# Designing a minibinder against CoaBC

The target was CoaBC from Actinomycetes, a bifunctional protein of coenzyme A biosynthesis. The site was a mostly helical surface, with aromatic and small side chains bordered by loops carrying acidic residues.

Target sequence, possibly a single domain: MLHEINLHANRIVLVACGGAAVINLPGWIYALNHLTKDIELEVVLTHSAERLVSKNALTTVLEKTPYTDADLFSHEGKVLHRHLAEWPDFIIVAPLTLNTLSKSALLIADTLATSILTMTSAPVYAALSFPERLNRNPTLTEYKEKLQKRKWMMFNQREALALATKTTEKSGMMDFYNLLLQISNCRSTQEI

Starting minibinder, 63 residues: RYREKVEEAIEEAFAYVEKNDVDVSPSDLEFWIALLYLSPNDPDLIKENVDDFKKFVEELKKQ

Predicted structure:
């Protein structure tokens, strides 16, 4: 039985990138809605995530449409990415792809998701979803350090089957429930 | 309302897990919940997915 989780927050933006784990997004939203209390949730999909997730499933579980690049200028007199960057107490990026990591580190703001992530001053909790062996690349290490200085916390990959090589390697996103537990722990130990 | 019907199915699935005292991983629960939302306007498919989940739980008991 899954326990209730205190995230020490009320407003959450969830940015979903195009990693394979994103097919479980409706289950993650269910977990946020039922394992946490008094949260308001906004969901942002990258283009790649849109191709992997059932829109019908998402509108059912959220009872509203998630944001996409199609919504970039949906509010007259408002800039959507500025609102979504400033509104949350924290941002979850799950899964975090190498593409979105790299763009965020370099301040490339060419989509709704990257515009939010480059503008926000809120803490970002991100679950990595690319082969762990890429962590040996010193450029990736440098990018991670840049993001950490901007209040990003990145949570490591887990074992998954790499279908292209038919080998097991750490490339899968951690369980979303365990991500929420990690976030809860980080926030509960944080001083003002 | 489709969300409520899917949530009823999820509650049935969780009740089955508790009844059988099986330890289902968070990843498996997340997947099966996502599957129940896949065709929320199709009650026959929802029922089939709940039945398939129960078979999955039975297989876990054998381990």
């Amino acid at each position: 039985m899954l326990h209730e989780i205190n995230l020490h927050a009320n407003r959450i933006v969830l940015v979903a990138c195009g990693g394979a784990a994103v097919i479980n997004l409706p289950g993650w939203i269910y977990a946020l809605n039922h394992l946490t209390k008094d949260i308001e949730l906004e969901v942002v999909l990258t283009h790649s995530a849109e191709r992997l997730v059932s829109k019908n499933a998402l509108t059912t579980v959220l009872e509203k449409t998630p944001y996409t690049d199609a919504d970039l200028f949906s509010h007259e007199g408002k800039v959507l990415h500025r609102h979504l960057a400033e509104w949350p107490d924290f941002i979850i990026v799950a899964p975090l792809t190498l593409n979105t990591l790299s763009k965020s580190a370099l301040l490339i703001a060419d989509t709704l998701a990257t515009s939010i992530l480059t503008m926000t001053s809120a803490p970002v909790y991100a679950a990595l979803s690319f082969p762990e062996r890429l962590n040996r690349n010193p450029t990736l290490t440098e990018y991670k350090e840049k993001l950490q200085k901007r209040k990003w916390m990145m949570f490591n990959q887990r074992e998954a089957l790499a279908l292209a090589t038919k080998t097991t390697e750490k490339s899968g996103m951690m369980d979303f429930y365990n991500l929420l537990l990690q976030i809860s722990n980080c926030r509960s130990t944080q001083e003002i | 309302r489709y969300r409520e019907k899917v949530e009823e199915a999820i509650e049935e699935a969780f009740a089955y897990v508790e009844k059988n005292d099986v330890d289902v991983s968070p990843s498996d629960l997340e997947f099966w919940i996502a599957l129940l939302y896949l065709s929320p306007n199709d009650p026959d498919l929802i029922k089939e997915n709940v039945d398939d989940f129960k078979k999955f739980v039975e297989e876990l008991k054998k381990q």

All structures and outcomes here were computed rather than measured, so real binding may differ.

In the starting model, binder helix 2 laid E30, I33, A34 and Y37 along the site. From binder helix 1, I10 and F14 met target Y30, while R3 paired with target E63. Each step made one or more replacements in the template, meaning the best design so far, and was compared with it.

## Helix 2 and the contacts flanking it

Step 1 combined R3K and A34S. Basically, the pair pushed predicted binding downward. Binder K3 kept the salt bridge to target E63 but lost the arginine's packing against target T60. Binder S34 sat against target N24 and P26, as alanine had, and added hydrogen bonds to the backbone of target N24 and G27. Elsewhere, binder E7 lost its hydrogen bond to target H34, and binder P40 came off target T60. Those losses may have outweighed the new bonds.

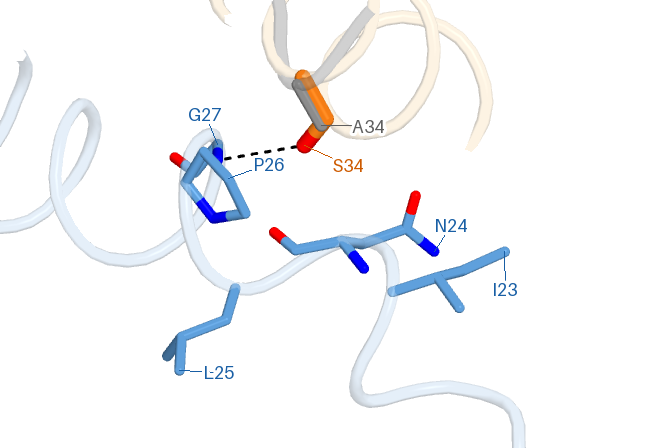
A34S beside target N24, P26 and G27, with the old side chain gray, the new one orange and target residues blue. Dashes in these pictures mark polar contacts in a single prediction; only those that persist from model to model count as bonds in the text.

Step 2 made F14Y, E30N, F31R and L38K. On this combination, predicted binding suffered badly, and the binder could not be placed reliably. In the template, binder E30 had hydrogen-bonded to target W28 and the backbone of target F176 and Y177. Asparagine, shorter and uncharged, plausibly could not do that job, although changing binder F14 against target Y30, or adding positive charges at the edge, could also have hurt.

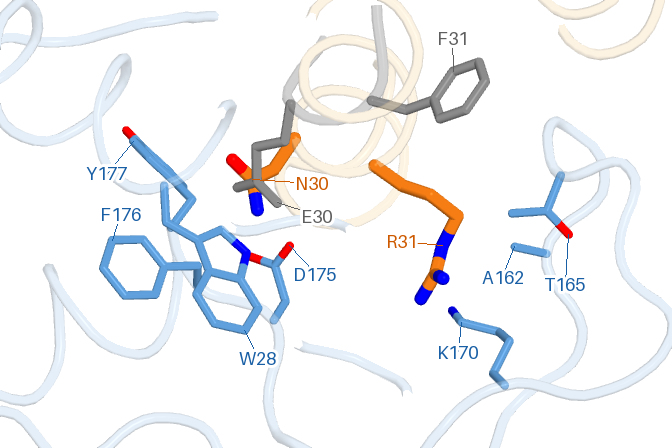
E30N and F31R, with target residues including W28, D175, F176 and Y177.

Step 3 brought in R3Q, E18R, S27A and I33L. With these installed, the design was predicted to be a far inferior binder, with no trustworthy binding arrangement. Binder E18 and S27 had only grazed the target. The likelier suspects were R3Q, which removed the charge facing target E63, and I33L, which reshaped the side chain lying over target G27 and Y30.

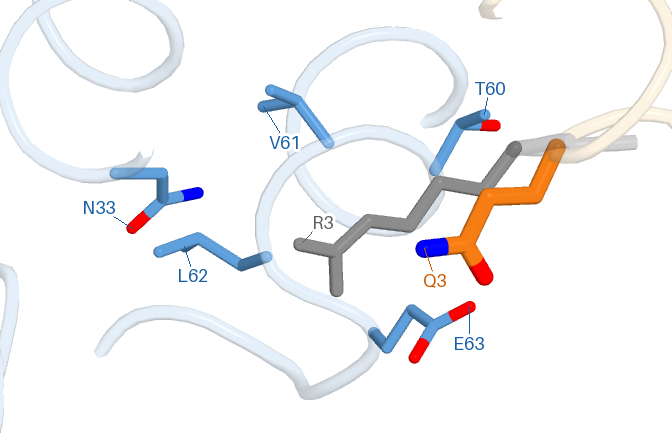
R3Q laid onto the template's pose, near target T60 and E63.

Step 4 combined L29Y, F31R, A34S and L38T. The outcome was a predicted gain in binding, and this became the template. Binder Y29 took over leucine's contact with target L2, and binder S34 again bonded to the backbone of target N24 and G27. Binder positions 31 and 38 stayed on the fringe, where polar residues may have suited better than exposed hydrophobic ones. Binder Y2 and E18 picked up target T60 and M1 respectively, while binder P40 left target T60. No single replacement could take the credit, particularly as A34S and F31R had both appeared in poorer designs.

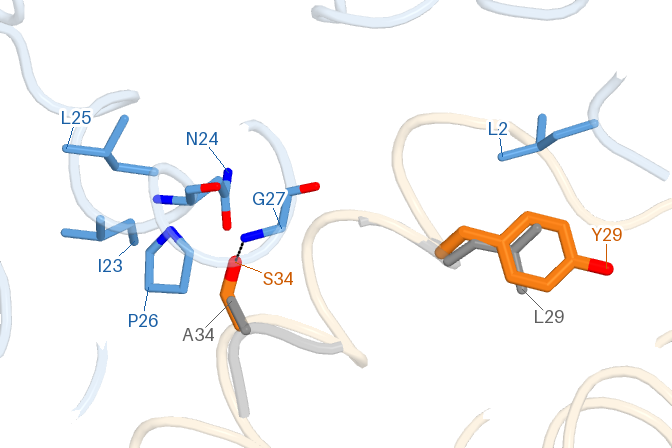
A34S and L29Y, with target L2, N24, P26 and G27.

## Helix 1, facing target T60, E63 and Y30

Step 5 tried R3K alone. After this replacement, the binder was expected to bind about as before. Lysine kept the salt bridge to target E63, gave up target T60 and instead hydrogen-bonded to the backbone of target V61. Binder E18 also slipped off target M1. Either positive side chain seemed adequate in this template.

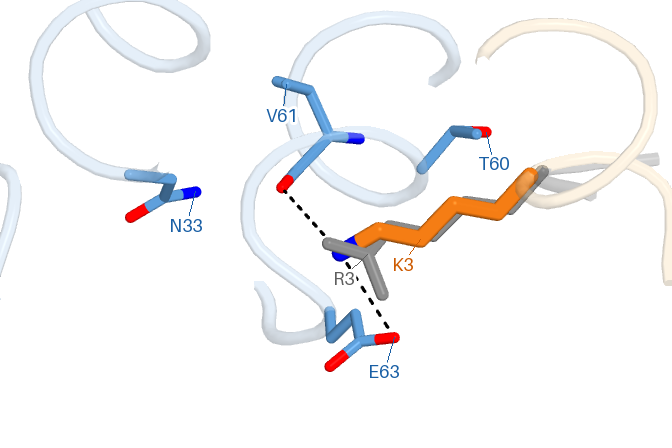
R3K near target T60, V61 and E63.

Step 6 was Y2L, which probably made no real difference to predicted binding, so the template kept its tyrosine. Leucine rested against target T60 just as tyrosine had, although binder R3 stopped packing there. That contact apparently did not require an aromatic ring.

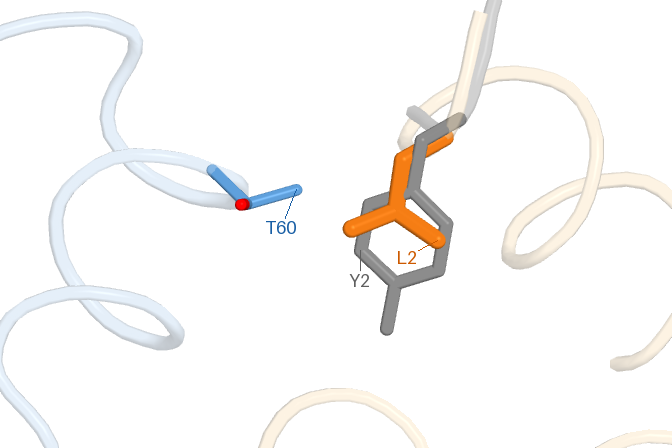
Y2L beside target T60.

Step 7 made R3Q, D23Y, Y29F and S34Q. Basically, the set pushed predicted binding sharply downward, leaving the binder's placement uncertain. Glutamine at binder position 3 could not form a salt bridge with target E63, and at position 34 it may have been too long for serine's spot against the target backbone. Neither explanation could be separated from the other replacements.

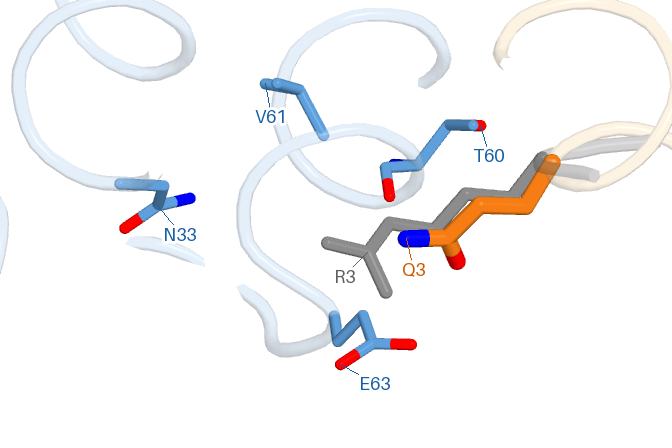
R3Q overlaid on the template's pose, with target T60, V61 and E63.

Step 8 combined R3Y, I10V, F14V and Y29R. As for this set, modelled binding suffered heavily, and no dependable complex emerged. It removed the charge facing target E63, shrank both helix 1 side chains lying against target Y30, and put a charge beside target L2. Any or all of these could have been responsible.

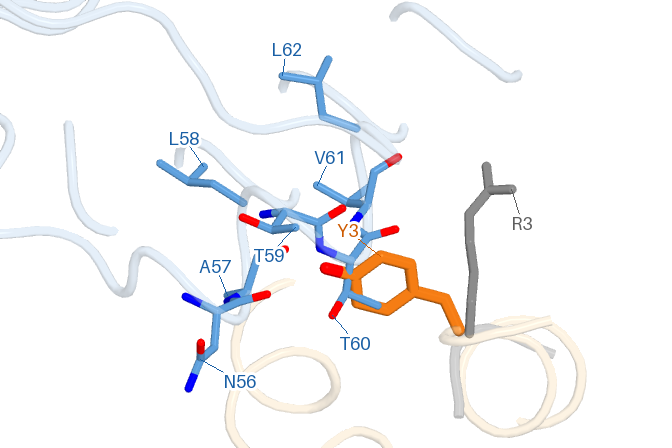
R3Y laid onto the template's pose, near target N56, T60 and V61.

Step 9 paired I10V with K47R. With both installed, the design was predicted to be an inferior binder. Binder V10 still touched target Y30, but binder Y37 lost target P26, and binder E30 no longer sat close to target D175. Binder position 47, in helix 3, had no lasting target contact either way. Trimming the isoleucine may have altered how the helices settled, though K47R was not ruled out.

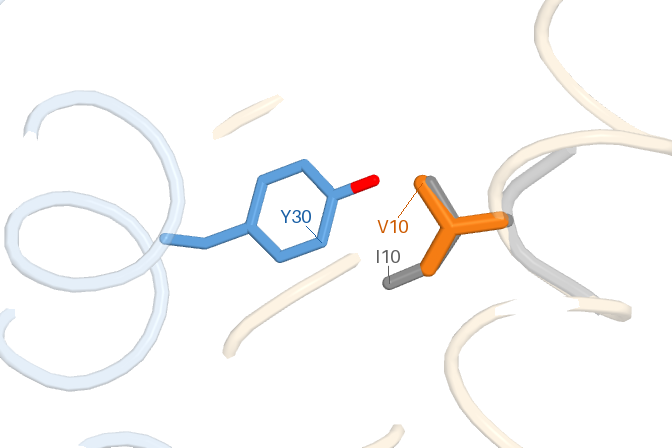
I10V beside target Y30.

## Helix 2, facing target G27, W28 and D175

Step 10 paired S27G with D52E. The outcome was a gain in computed binding, and both were carried into the template. Binder S27 had only brushed target D175, whereas glycine hydrogen-bonded to it through the backbone, perhaps because losing the side chain allowed a closer approach. Binder position 52 made no stable target contact before or after. The new bond was thus a plausible cause, but glycine was not tested alone.

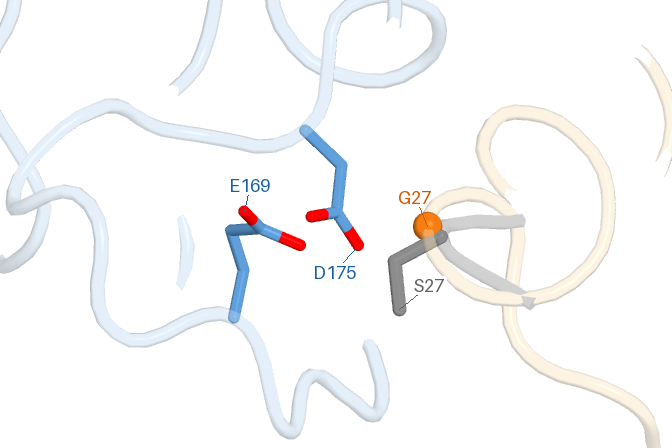
S27G with target E169 and D175.

Step 11 made R3H and E30S. After these, the binder was expected to bind much more loosely. Binder H3 still touched target T60 and E63, with a hydrogen bond in place of the salt bridge. Binder S30 reached only target G27, giving up the glutamate's whole network with target W28, F176 and Y177, and binder Y37 lost target P26. A carboxylate is a good acceptor for indole and backbone NH groups, which may explain why glutamate suited this spot despite the like charge of target D175 nearby.

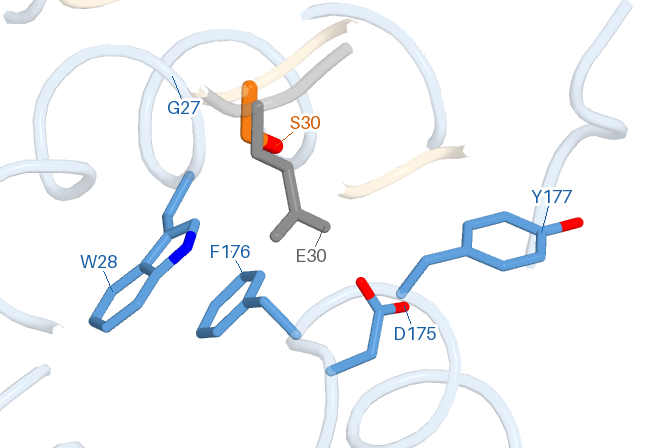
E30S with target G27, W28, D175, F176 and Y177.

Step 12 was I33F alone. It severely impaired predicted binding, and the binder found no convincing position. Isoleucine had lain over target G27 and against target Y30. A glycine lets a partner helix come very close, so there was probably too little room for a rigid phenyl ring.

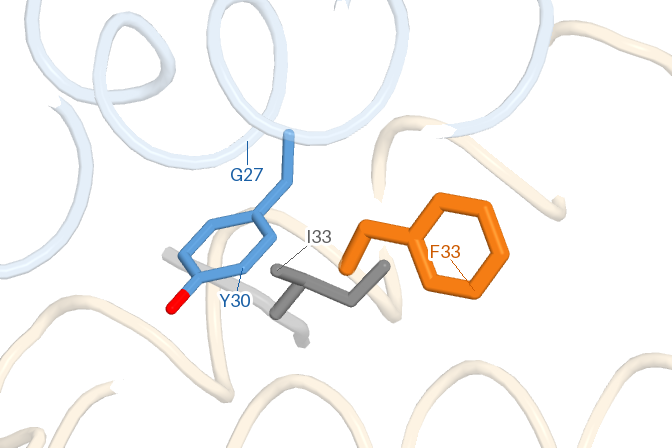
I33F with target G27 and Y30.

Step 13 combined S25Y, E30I, R31S and S34T. Basically, they pushed computed binding far downward. Binder I30 touched target G27, A31 and Y177, but its side chain could not hydrogen-bond. Binder S31 lost a salt bridge that arginine had made with target E169 in this template, and binder T34 kept serine's bonds but lost target P26. Binder position 25 traded target K166 for D175 and Y177, while binder G27, I33 and Y37 each shed a contact. The new packing apparently could not make up for these losses.

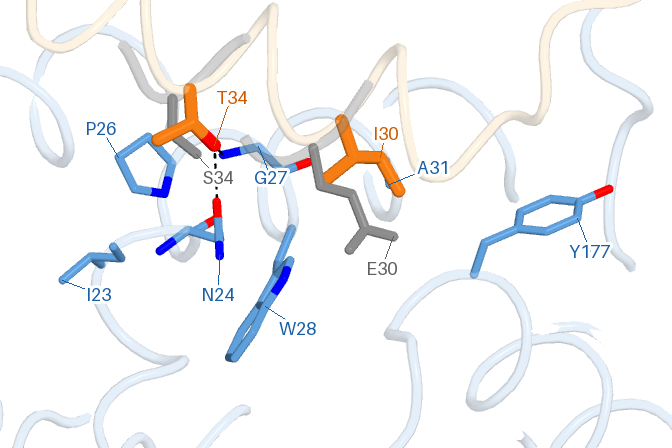
E30I and S34T, with target N24, G27, W28 and Y177.

## Behind and along the binding face

Step 14 was A13L. On this replacement, predicted binding improved, and it joined the template. Neither side chain at this helix 1 position held a target contact, so direct contacts did not explain the gain. Binder P40 did settle against target N56 and T60, suggesting that leucine might have adjusted the binder's internal packing.

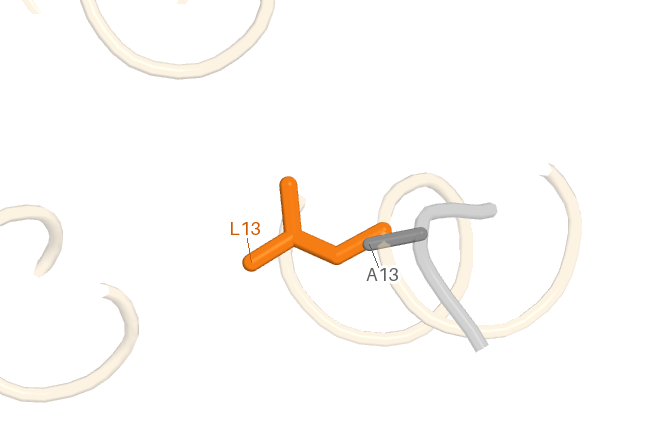
A13L, with no target residue close enough to be drawn.

Step 15 paired E30S with Y37F. With these installed, the design was modelled as a far inferior binder. Binder F37 kept all of tyrosine's partners, target P26, Y30, A57, T60 and V61, whereas binder S30 hardly reached the target. Binder R3 gained bonds to the target backbone, but binder E7, Y29 and P40 lost target H34, L2 and N56 respectively. The missing glutamate looked the likelier cause.

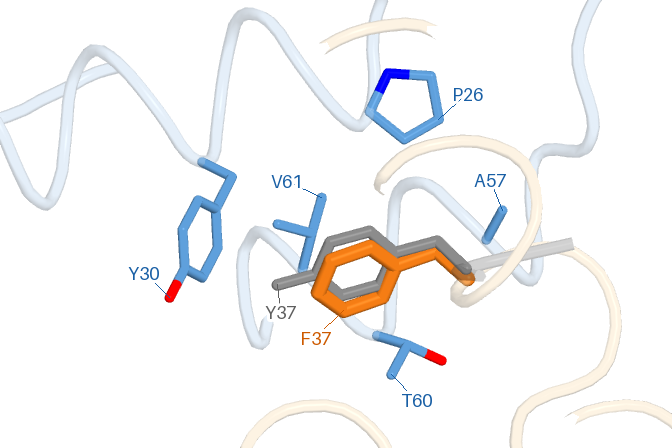
Y37F among target P26, Y30, A57, T60 and V61.

## The start of helix 2, by target L2 and Y177

Step 16 combined R3K and P26K. The outcome was a large predicted loss of binding. Binder K3 kept the salt bridge to target E63, and binder K26 touched target L2 and Y177 as proline had. Nearby, however, binder G27 lost its bond to target D175 and binder Y29 came off target L2. Since R3K had been neutral in an earlier template, suspicion fell on P26K.

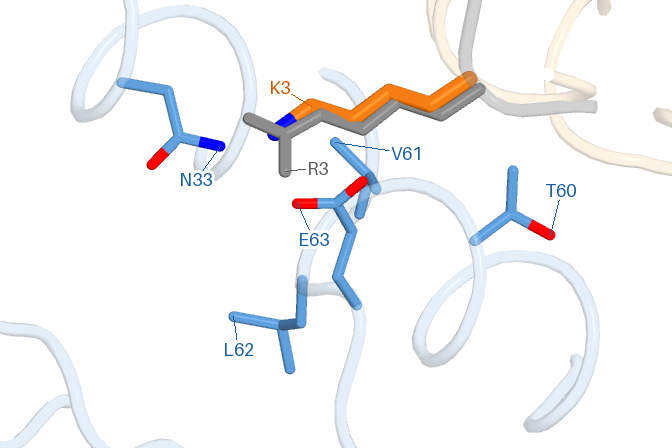
R3K with target T60, V61 and E63.

Step 17 tried P26R alone. After it, the binder was expected to bind far more loosely, and its position on the target became unclear. Proline restricts the backbone and fits well at the start of a helix, so it may have held this end in shape against target L2 and Y177. A long, flexible, charged residue would lack that restraint, which fitted the lysine result too.

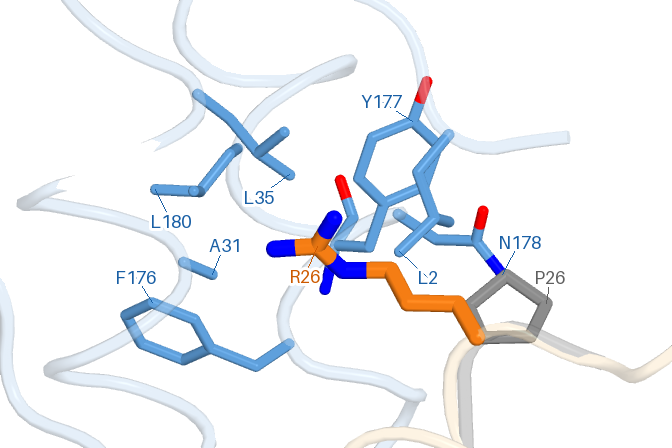
P26R laid onto the template's pose, near target L2, F176 and Y177.

## The interface as a whole

The best design came from step 14, carrying A13L, S27G, L29Y, F31R, A34S, L38T and D52E. It was predicted to bind far better than the starting design, with a confidently modelled interface.

Final sequence: RYREKVEEAIEELFAYVEKNDVDVSPGDYERWISLLYTSPNDPDLIKENVDEFKKFVEELKKQ

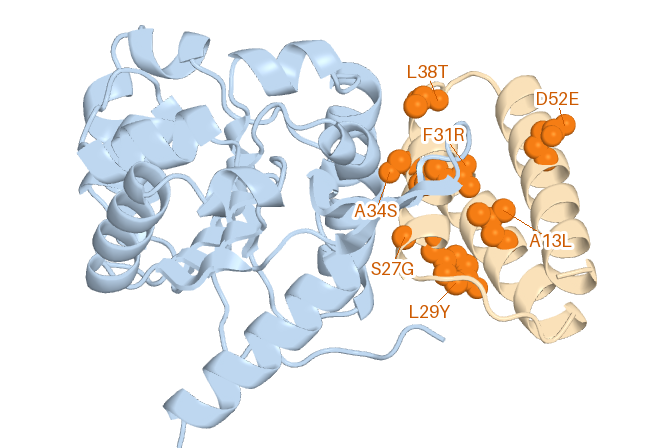
The final complex, with the target pale blue, the binder pale orange and side chains that differ from the start as orange spheres.

The predictions favored a glutamate at binder position 30, reaching target W28 and the backbone of target F176 and Y177. Every design without it fared much worse, although it was never replaced alone. Around it, they favored a close-fitting helix 2: proline at binder position 26, glycine at 27 beside target D175, isoleucine at 33 over target G27, a small residue at 34, and an aromatic ring at 37 spanning target P26, Y30 and V61.

On binder helix 1, the preferred designs kept sizeable hydrophobic residues at 10 and 14 against target Y30, a positive charge at 3 facing target E63, and leucine at 13 away from the interface. Tyrosine at binder position 29 and polar residues at 31 and 38 were, like the glycine at 27, supported only in combination. The changes to avoid, going by the predictions, were removing the binder's carboxylate at 30, crowding 33 or possibly 34, swapping its proline at 26 for a long basic residue, and probably shrinking the side chains against target Y30.